Designing a nanobody against a response regulator

The target is a response regulator transcription factor from Betaproteobacteria.

Target sequence: MTERITILVVEDQDFMRRALRDLLQSAYPDAAIIEAADGARALELCRSRSPQLVLMDVGLSDANGVDLTAQIKEMLPETAVIVVSQHAGQTYVERAGAAGAFAYITKDSVYRELLPTVCRALGPAVSGGGHRDPQ

Starting nanobody, numbered sequentially along the chain: EVQLVESGGGLVQTGGSLRLSCTASGSISSILVIGWYRQVPGTQYELVAGIFGDDITIYEDSVKGRFTISRDNAKNTLYLQMNSLKPEDTGMYYCAGLDKSSYSDSWGQGTQVTVSS

Folding the sequences together gives this model.
């Protein structure tokens, strides 16, 4: 039985969360794509499901996604966390990195960078979907 | 906030075609994610086809190869070309999108598609 990949999407905007889920599910048809709308649920799912990858929005209603990233990396050191944020700038990138994030993606660039970044984070053992993003 | 208006639904026989249109009140190019959704009664909306960012297209598995989503930024219009229609494609189709700057989603009122056997 092949290892099933679990990806957690943490995003409080319902439409965006569903869009990200649909994009990831299209690229990784065999993966379990699970969702959290807030930080408390995200931590609960990390404890119960031990996802291989977490897509973490910074601006959650109950928490800061960078702080959550640090908590998740302490709990699950092998889990890759990709931070997604409306903010650009080296200070934000450095804080995400210090918290243990695998990568930092701005929402302006998410359509170009998400799937390649997820592919890098999951490594060569996991096949992506059939389509590549244009660069 | 962007306003979305759908058109092009109707009654069609199995194997037929329809083209749905969705016109935006603002610039459609400012929309981070836009797509066509259909509602399963009593449940959540399901994505039929969507455009993420500028040019990433996503299709639900059951419509791949039959439906084509496209966008005309000059006309502020999103299209869904629906070919080889089947009775299971019957439903209310909504245009919806997420505006990049306000981070707020907008939904049209829906257009009915009915596919007879």
């Amino acid at each position: 039985m092949t290892e099933r990949i679990t990806i957690l999407v943490v995003e409080d905007q319902d439409f965006m969360r569903r869009a990200l889920r649909d994009l990831l599910q299209s690229a990784y048809p065999d993966a379990a794509i699970i969702e959290a709308a807030d930080g408390a649920r995200a931590l609960e799912l990390c404890r119960s499901r031990s996802p291989q990858l977490v897509l973490m929005d910074v601006g959650l209603s109950d928490a800061n996604g960078v702080d959550l990233t640090a908590q998740i990396k302490e709990m699950l050191p092998e889990t890759a966390v990709i931070v997604v944020s409306q903010h650009a700038g080296q200070t934000y990138v450095e804080r995400a990195g210090a918290a243990g994030a695998f990568a930092y993606i701005t929402k302006d660039s998410v359509y170009r960078e998400l799937l390649p970044t997820v592919c890098r984070a999951l490594g060569p053992a996991v096949s992506g979907g059939g389509h590549r993003d244009p660069q | 906030e962007v306003q979305l208006v759908e058109s092009g639904g109707g009654l069609v026989q199995t194997g037929g075609s329809l083209r749905l249109s969705c016109t935006a009140s603002g610039s459609i190019s400012s929309i981070l994610v836009i797509g066509w959704y259909r509602q399963v009664p009593g449940t959540q909306y399901e994505l039929v086809a969507g455009i993420f960012g500028d040019d990433i297209t996503i299709y639900e598995d059951s419509v791949k190869g039959r439906f084509t989503i496209s966008r005309d930024n000059a006309k502020n219009t999103l299209y869904l070309q629906m070919n080889s229609l089947k009775p299971e494609d019957t439903g209310m189709y909504y245009c919806a999108g997420l505006d990049k700057s306000s981070y707020s989603d907008s939904w049209g009122q829906g257009t009915q598609v009915t596919v007879s056997s």

All structures here are computed rather than measured, so every effect on binding is a prediction.

What does G53P/I58A/Y103L/S104L do to the starting design? The variant ranks far worse. In the original nanobody, Ile58 in CDR2 rests against the target's Leu23 and Ser26, and Tyr103 in CDR3 hydrogen-bonds to the target's Glu11 and Lys107. Alanine shortens the former and leucine cannot make those bonds, but the variant has no reliable pose, and no single substitution can be blamed.

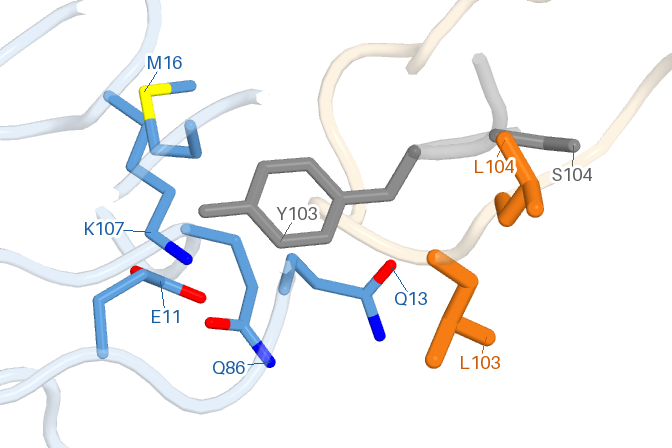
Y103L/S104L near the target's Glu11, Gln13, Met16 and Lys107, with old side chains gray, new ones orange and target residues blue. Each close-up shows one of several predicted models, with close polar atoms joined by dashes; the text goes by what most predictions agree on, which may be fewer bonds.

What about Y103S alone? The predicted effect is strongly negative, and the complex can no longer be modeled with confidence. Besides its hydrogen bonds, the nanobody's Tyr103 lies against the target's Glu11, Gln13, Met16 and Lys107. Serine keeps a hydroxyl, but probably lacks both the reach to deliver it and the ring surface to cover this patch.

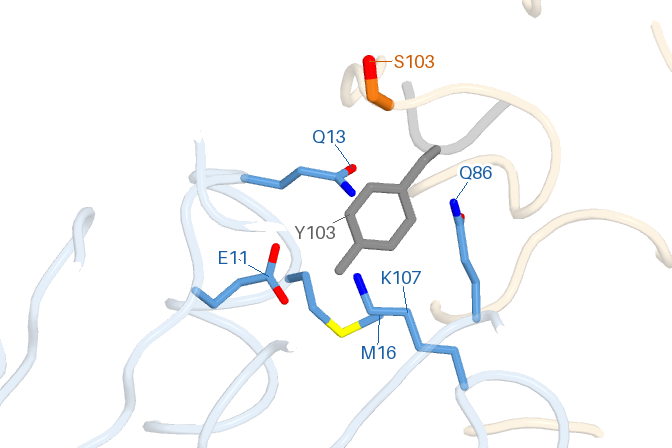
Y103S beside the target's Glu11, Gln13, Met16, Gln86 and Lys107.

How does G97Y, also in CDR3, fare? It is predicted to bind much more weakly. The nanobody's Gly97 only grazes the target's Phe15. Tyrosine finds no lasting partner, and the nanobody's Ile58 loses the target's Ser26, suggesting that the bulky ring disturbs how the binder sits.

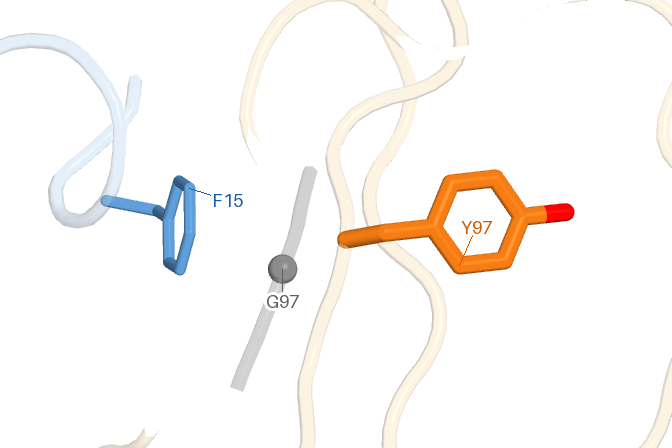
G97Y next to the target's Phe15.

What comes of G53E/G97A/L98S/S104W? Predicted affinity is far lower, with no dependable pose. The clearest original contact belongs to the nanobody's Leu98, which sits against the target's Phe15 and Met16. A small polar serine seems ill suited to those oily neighbors, although replacing two flexible glycines or adding a large tryptophan could also matter.

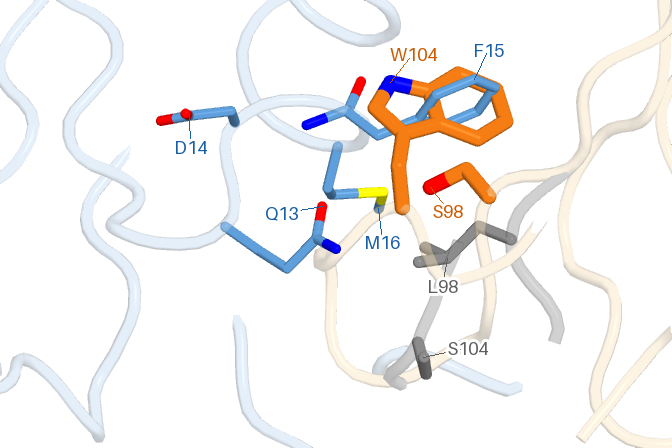
L98S/S104W laid onto the earlier design's pose, near the target's Gln13, Asp14, Phe15 and Met16.

What happens with F52W in CDR2? This variant ranks better and becomes the current lead. The nanobody's Phe52 touches the target's Ala19, Leu23 and Tyr111, and tryptophan keeps these while extending to Met16 and Leu20. In CDR1, the nanobody's Leu32 also picks up the target's Val110. The larger ring likely fills this hydrophobic patch between helices more completely.

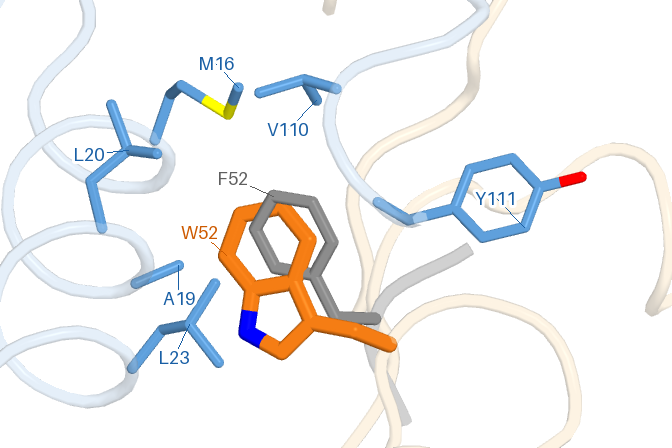
F52W among the target's Met16, Ala19, Leu20, Leu23, Val110 and Tyr111.

With Trp52 carried forward, what does D54P/T57I/L98P/S102T do? It is predicted to be very harmful, and the binder's placement becomes uncertain. Of the replaced residues, only Leu98 has steady contacts, with the target's Phe15 and Met16. Proline there would remove a branched side chain and constrain the CDR3 backbone, a plausible cause that this combination cannot isolate.

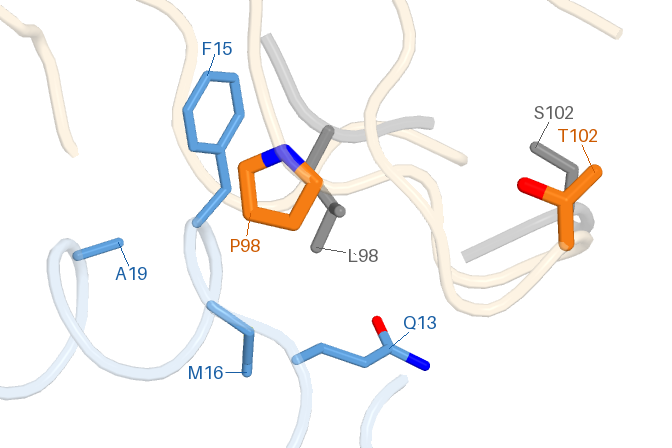
L98P/S102T near the target's Gln13, Phe15, Met16 and Ala19.

How does W52Y/D105N compare with the current lead? It ranks much worse and yields no trustworthy pose. Tyrosine is smaller than the nanobody's Trp52 and brings a hydroxyl to a mostly hydrophobic patch. In CDR3, Asp105 hydrogen-bonds to the target's Gln13 and touches Phe15, and asparagine alters its charge and bonding pattern. Either conservative-looking substitution could be responsible.

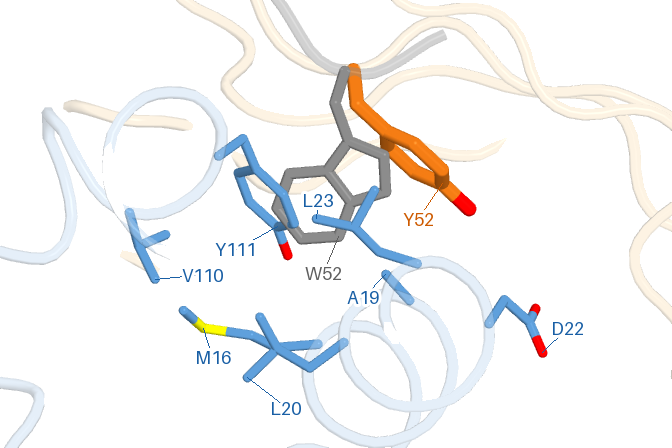
W52Y with the target's Met16, Ala19, Leu20, Leu23 and Tyr111.

What is the effect of D54P/I56L/K100R/S104R? The variant is predicted to bind more tightly and takes over as the current lead. In CDR2, Pro54 meets the target's Tyr111 where aspartate had no stable contact, and Leu56 settles against the target's Leu23 and Tyr111, which isoleucine only brushed. In CDR3, Arg100 forms a salt bridge with the target's Asp108 that lysine did not, while position 104 still just skims the target's Gln13.

Nearby, the nanobody's Trp52 gains the target's Val110, and its Leu32 trades the target's Val110 and Tyr111 for Lys107. Fuller nonpolar coverage of Tyr111 is a reasonable explanation, but the credit belongs to the whole set.

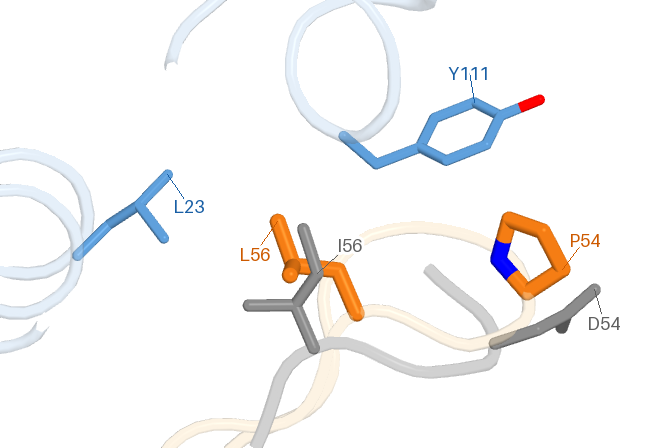
D54P/I56L beside the target's Leu23 and Tyr111.

Where does G53Y/R100E/Y103I/D105T land? Its predicted affinity is much lower, and no convincing pose emerges. Isoleucine cannot reproduce the hydrogen bonds from the nanobody's Tyr103 to the target's Glu11 and Lys107, which fits the result for serine at that position. The variant also replaces the partners of the target's Asp108 and Gln13 and adds bulk in CDR2, so the cause remains unresolved.

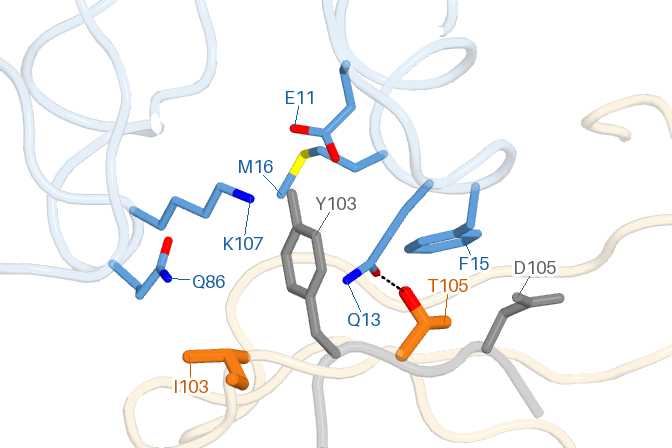
Y103I/D105T near the target's Glu11, Gln13, Phe15, Met16 and Lys107.

What does the single substitution L56Y do? The predicted effect is negative. The nanobody's Leu56 touches both Leu23 and Tyr111 on the target, whereas tyrosine retains only Leu23. A backbone hydrogen bond appears between the nanobody's framework Tyr45 and the target's Arg18, but evidently does not compensate. Branched leucine seems to fit this spot better than a flat ring.

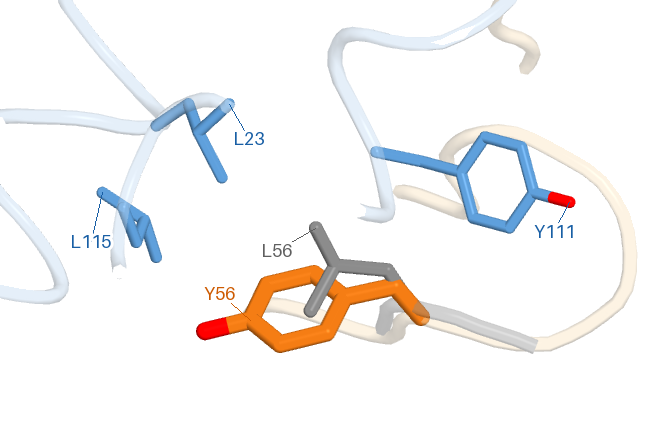
L56Y with the target's Leu23, Tyr111 and Leu115.

And R100N/D105L? The pair is predicted to be very harmful. The nanobody's Asn100 exchanges the salt bridge to the target's Asp108 for a backbone hydrogen bond with Gln86. Leu105 still touches the target's Phe15 but cannot keep aspartate's hydrogen bond to Gln13. The nanobody's Tyr103 also stops nestling against the target's Glu11, and its framework Trp107 leaves Phe15, suggesting a wider loosening around CDR3.

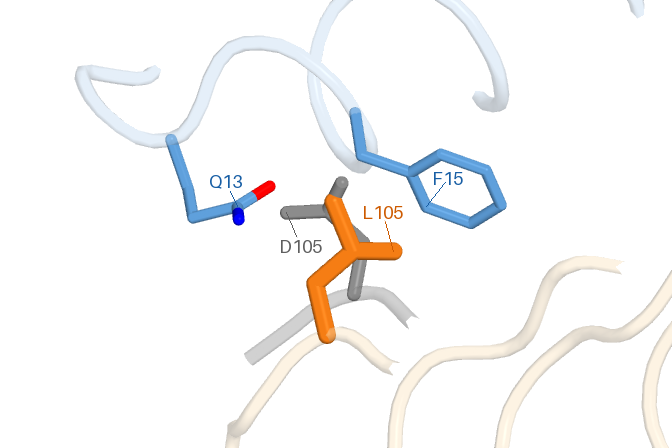
D105L beside the target's Gln13 and Phe15.

How does CDR2 respond to P54L/L56A? This variant ranks far worse. The nanobody's Leu54 makes only glancing contact with the target's Tyr111, where proline sat firmly, and Ala56 holds neither Leu23 nor Tyr111. The nanobody's Ile58 also loses the target's Asp22. Both new residues are nonpolar, so shape and reach probably matter here as well as hydrophobicity.

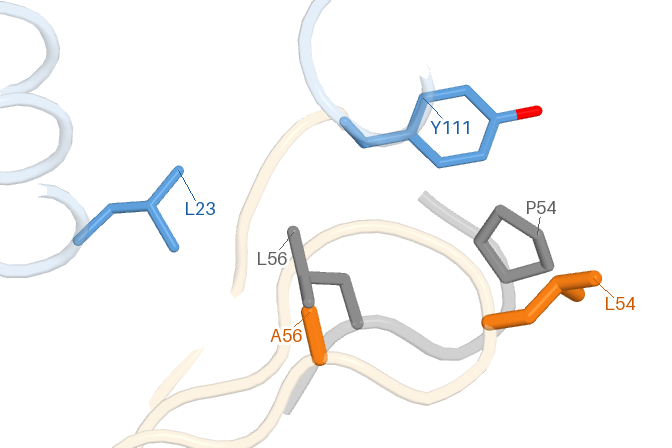
P54L/L56A near the target's Leu23 and Tyr111.

What follows from I31F/R100D? Predicted affinity is higher, making this the current lead. Position 31 in CDR1 has no persistent target contact before or after. The nanobody's Asp100 gives up the salt bridge and puts a negative charge near the target's Asp108, which is normally unfavorable, while its Leu98 gains the target's Gln13. These contacts do not explain the improvement, though the result suggests the salt bridge is dispensable.

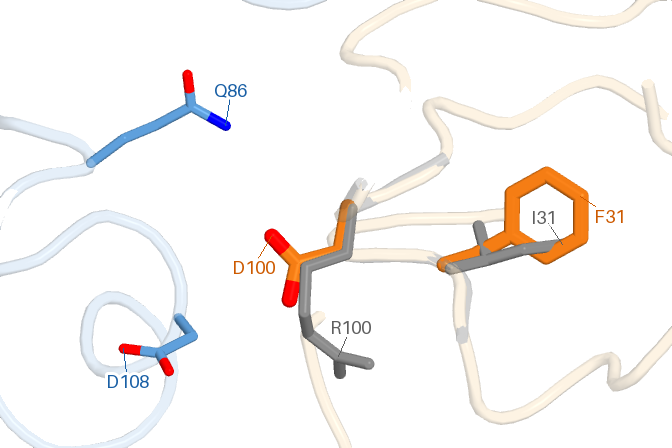
I31F/R100D, with the target's Gln86 and Asp108.

Starting from that design, what does V33L/W52K/P54S/D100S do? It is predicted to bind far more weakly, without a reliable pose. Lysine in place of the nanobody's Trp52 would bring a charge among the target's Met16, Leu20 and Leu23, a likely penalty. The variant also enlarges Val33, which lies against the target's Phe15 and Ala19, and removes the proline beside Tyr111, so the blame may be shared.

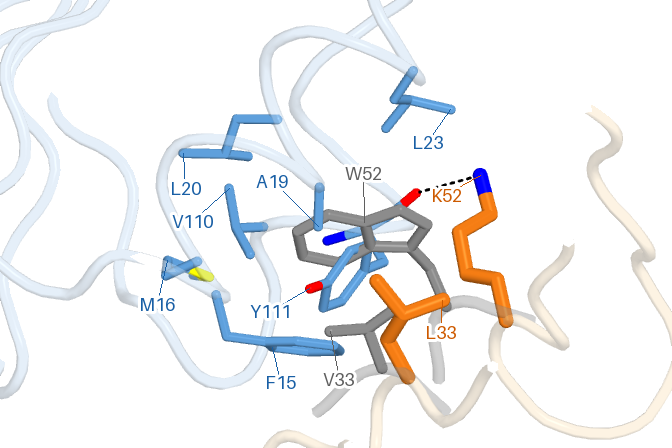
V33L/W52K near the target's Phe15, Met16, Ala19, Leu20, Leu23 and Tyr111.

What about W52V by itself? The predicted effect is strongly negative. Tryptophan spans the target's Met16, Ala19, Leu20, Leu23, Val110 and Tyr111, but valine reaches only Tyr111. The nanobody's Ile58, Leu98 and Tyr103 also lose close contact with the target's Ser26, Gln13 and Glu11, respectively. A large ring at position 52 appears to steady the whole interface.

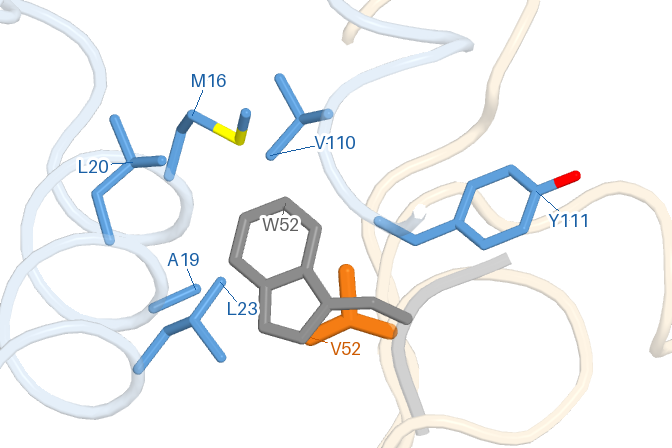
W52V among the target's Met16, Ala19, Leu20, Leu23, Val110 and Tyr111.

How does W52L/P54W/D55L/D100T perform? It ranks far below the current lead, and its pose is uncertain. Leucine offers less surface than the nanobody's Trp52, consistent with the valine result. Tryptophan at 54 and leucine at 55 add hydrophobic bulk where the old residues meet or skim the target's Tyr111, yet the combination does not make up for what is removed.

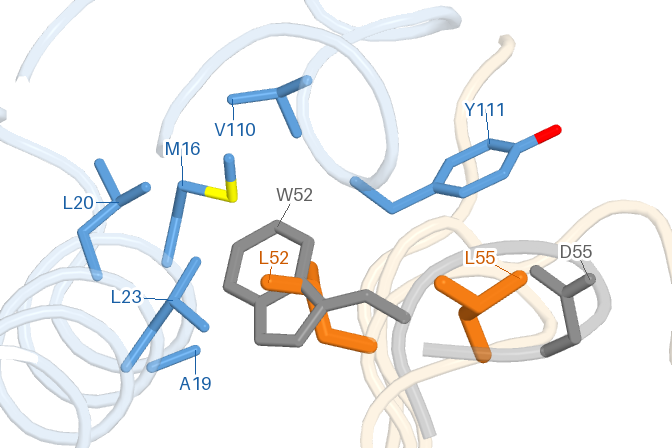
W52L/D55L near the target's Met16, Ala19, Leu20, Leu23 and Tyr111.

What does A96L/L98F do in CDR3? Predicted affinity is much lower. The nanobody's Leu96 keeps alanine's contact with the target's Phe15, and Phe98 adds Lys107 to leucine's partners Gln13, Phe15 and Met16. The nanobody's Tyr37 gains the target's Arg18, and its Asp105 engages Gln13 more extensively. However, its Tyr103 loses the hydrogen bond and close fit with the target's Glu11, and its Ile58 leaves Ser26. The added bulk may shift the binder away from more valuable interactions.

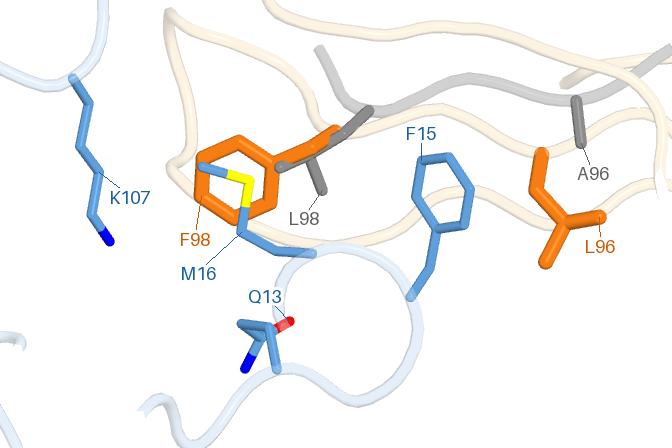
A96L/L98F beside the target's Gln13, Phe15, Met16 and Lys107.

What results from W52F/P54E/L98V/R104S? The variant is predicted to bind much more weakly and cannot be placed with confidence. Phenylalanine undoes the earlier gain at the nanobody's position 52, glutamate replaces the proline against the target's Tyr111, and valine shortens the side chain facing Gln13, Phe15 and Met16. Since the starting design has both Phe52 and Ser104, those reversions alone seem unlikely to explain the lost pose.

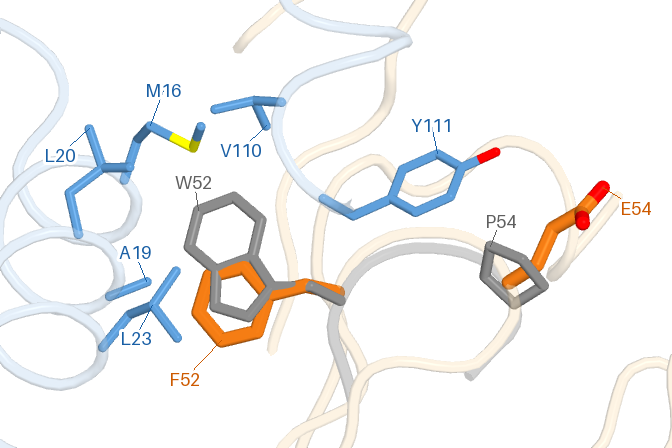
W52F/P54E near the target's Met16, Ala19, Leu20, Leu23 and Tyr111.

The best design overall carries I31F/F52W/D54P/I56L/K100D/S104R relative to the start. It ranks far better than the starting nanobody, and its interface is predicted with confidence.

Final sequence: EVQLVESGGGLVQTGGSLRLSCTASGSISSFLVIGWYRQVPGTQYELVAGIWGPDLTIYEDSVKGRFTISRDNAKNTLYLQMNSLKPEDTGMYYCAGLDDSSYRDSWGQGTQVTVSS

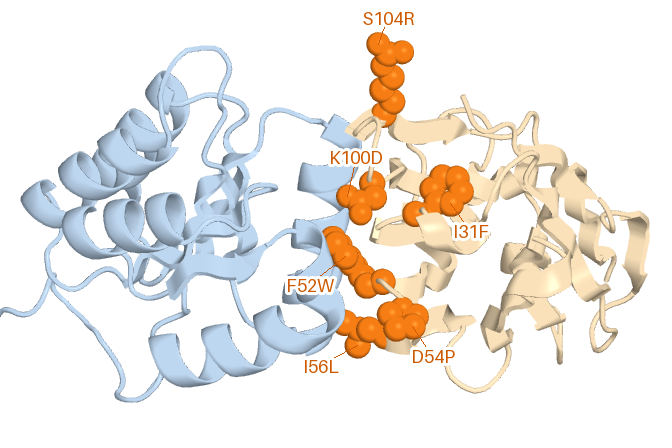
The whole final complex, with the target pale blue, the binder pale orange and side chains that differ from the start as orange spheres.

For this target, the predictions favor a large aromatic residue at nanobody position 52, with tryptophan the best of those tried, filling the patch formed by the target's Met16, Ala19, Leu20, Leu23, Val110 and Tyr111. Around it they favor a compact, nonpolar CDR2: Pro54 against the target's Tyr111, Leu56 across Leu23 and Tyr111, and Ile58 along Asp22, Leu23 and Ser26.

The target's Phe15 is another hub, enclosed by the nanobody's Val33, Tyr37, Ala96, Leu98, Asp105 and Trp107. Here the models favor keeping Ala96 and Gly97 small and Leu98 medium-sized and hydrophobic. At the polar edge they favor the nanobody's Tyr103, whose ring and hydroxyl serve the target's Glu11 and Lys107, and, less certainly, Asp105 bonded to the target's Gln13. A positive charge opposite the target's Asp108 appears optional.

The predictions argue most directly against a small residue at nanobody position 52 or 103, tyrosine at 56 or 97, and enlarging 96 and 98 together. New contacts are expected to be a poor trade when they displace the ones that hold the nanobody in position.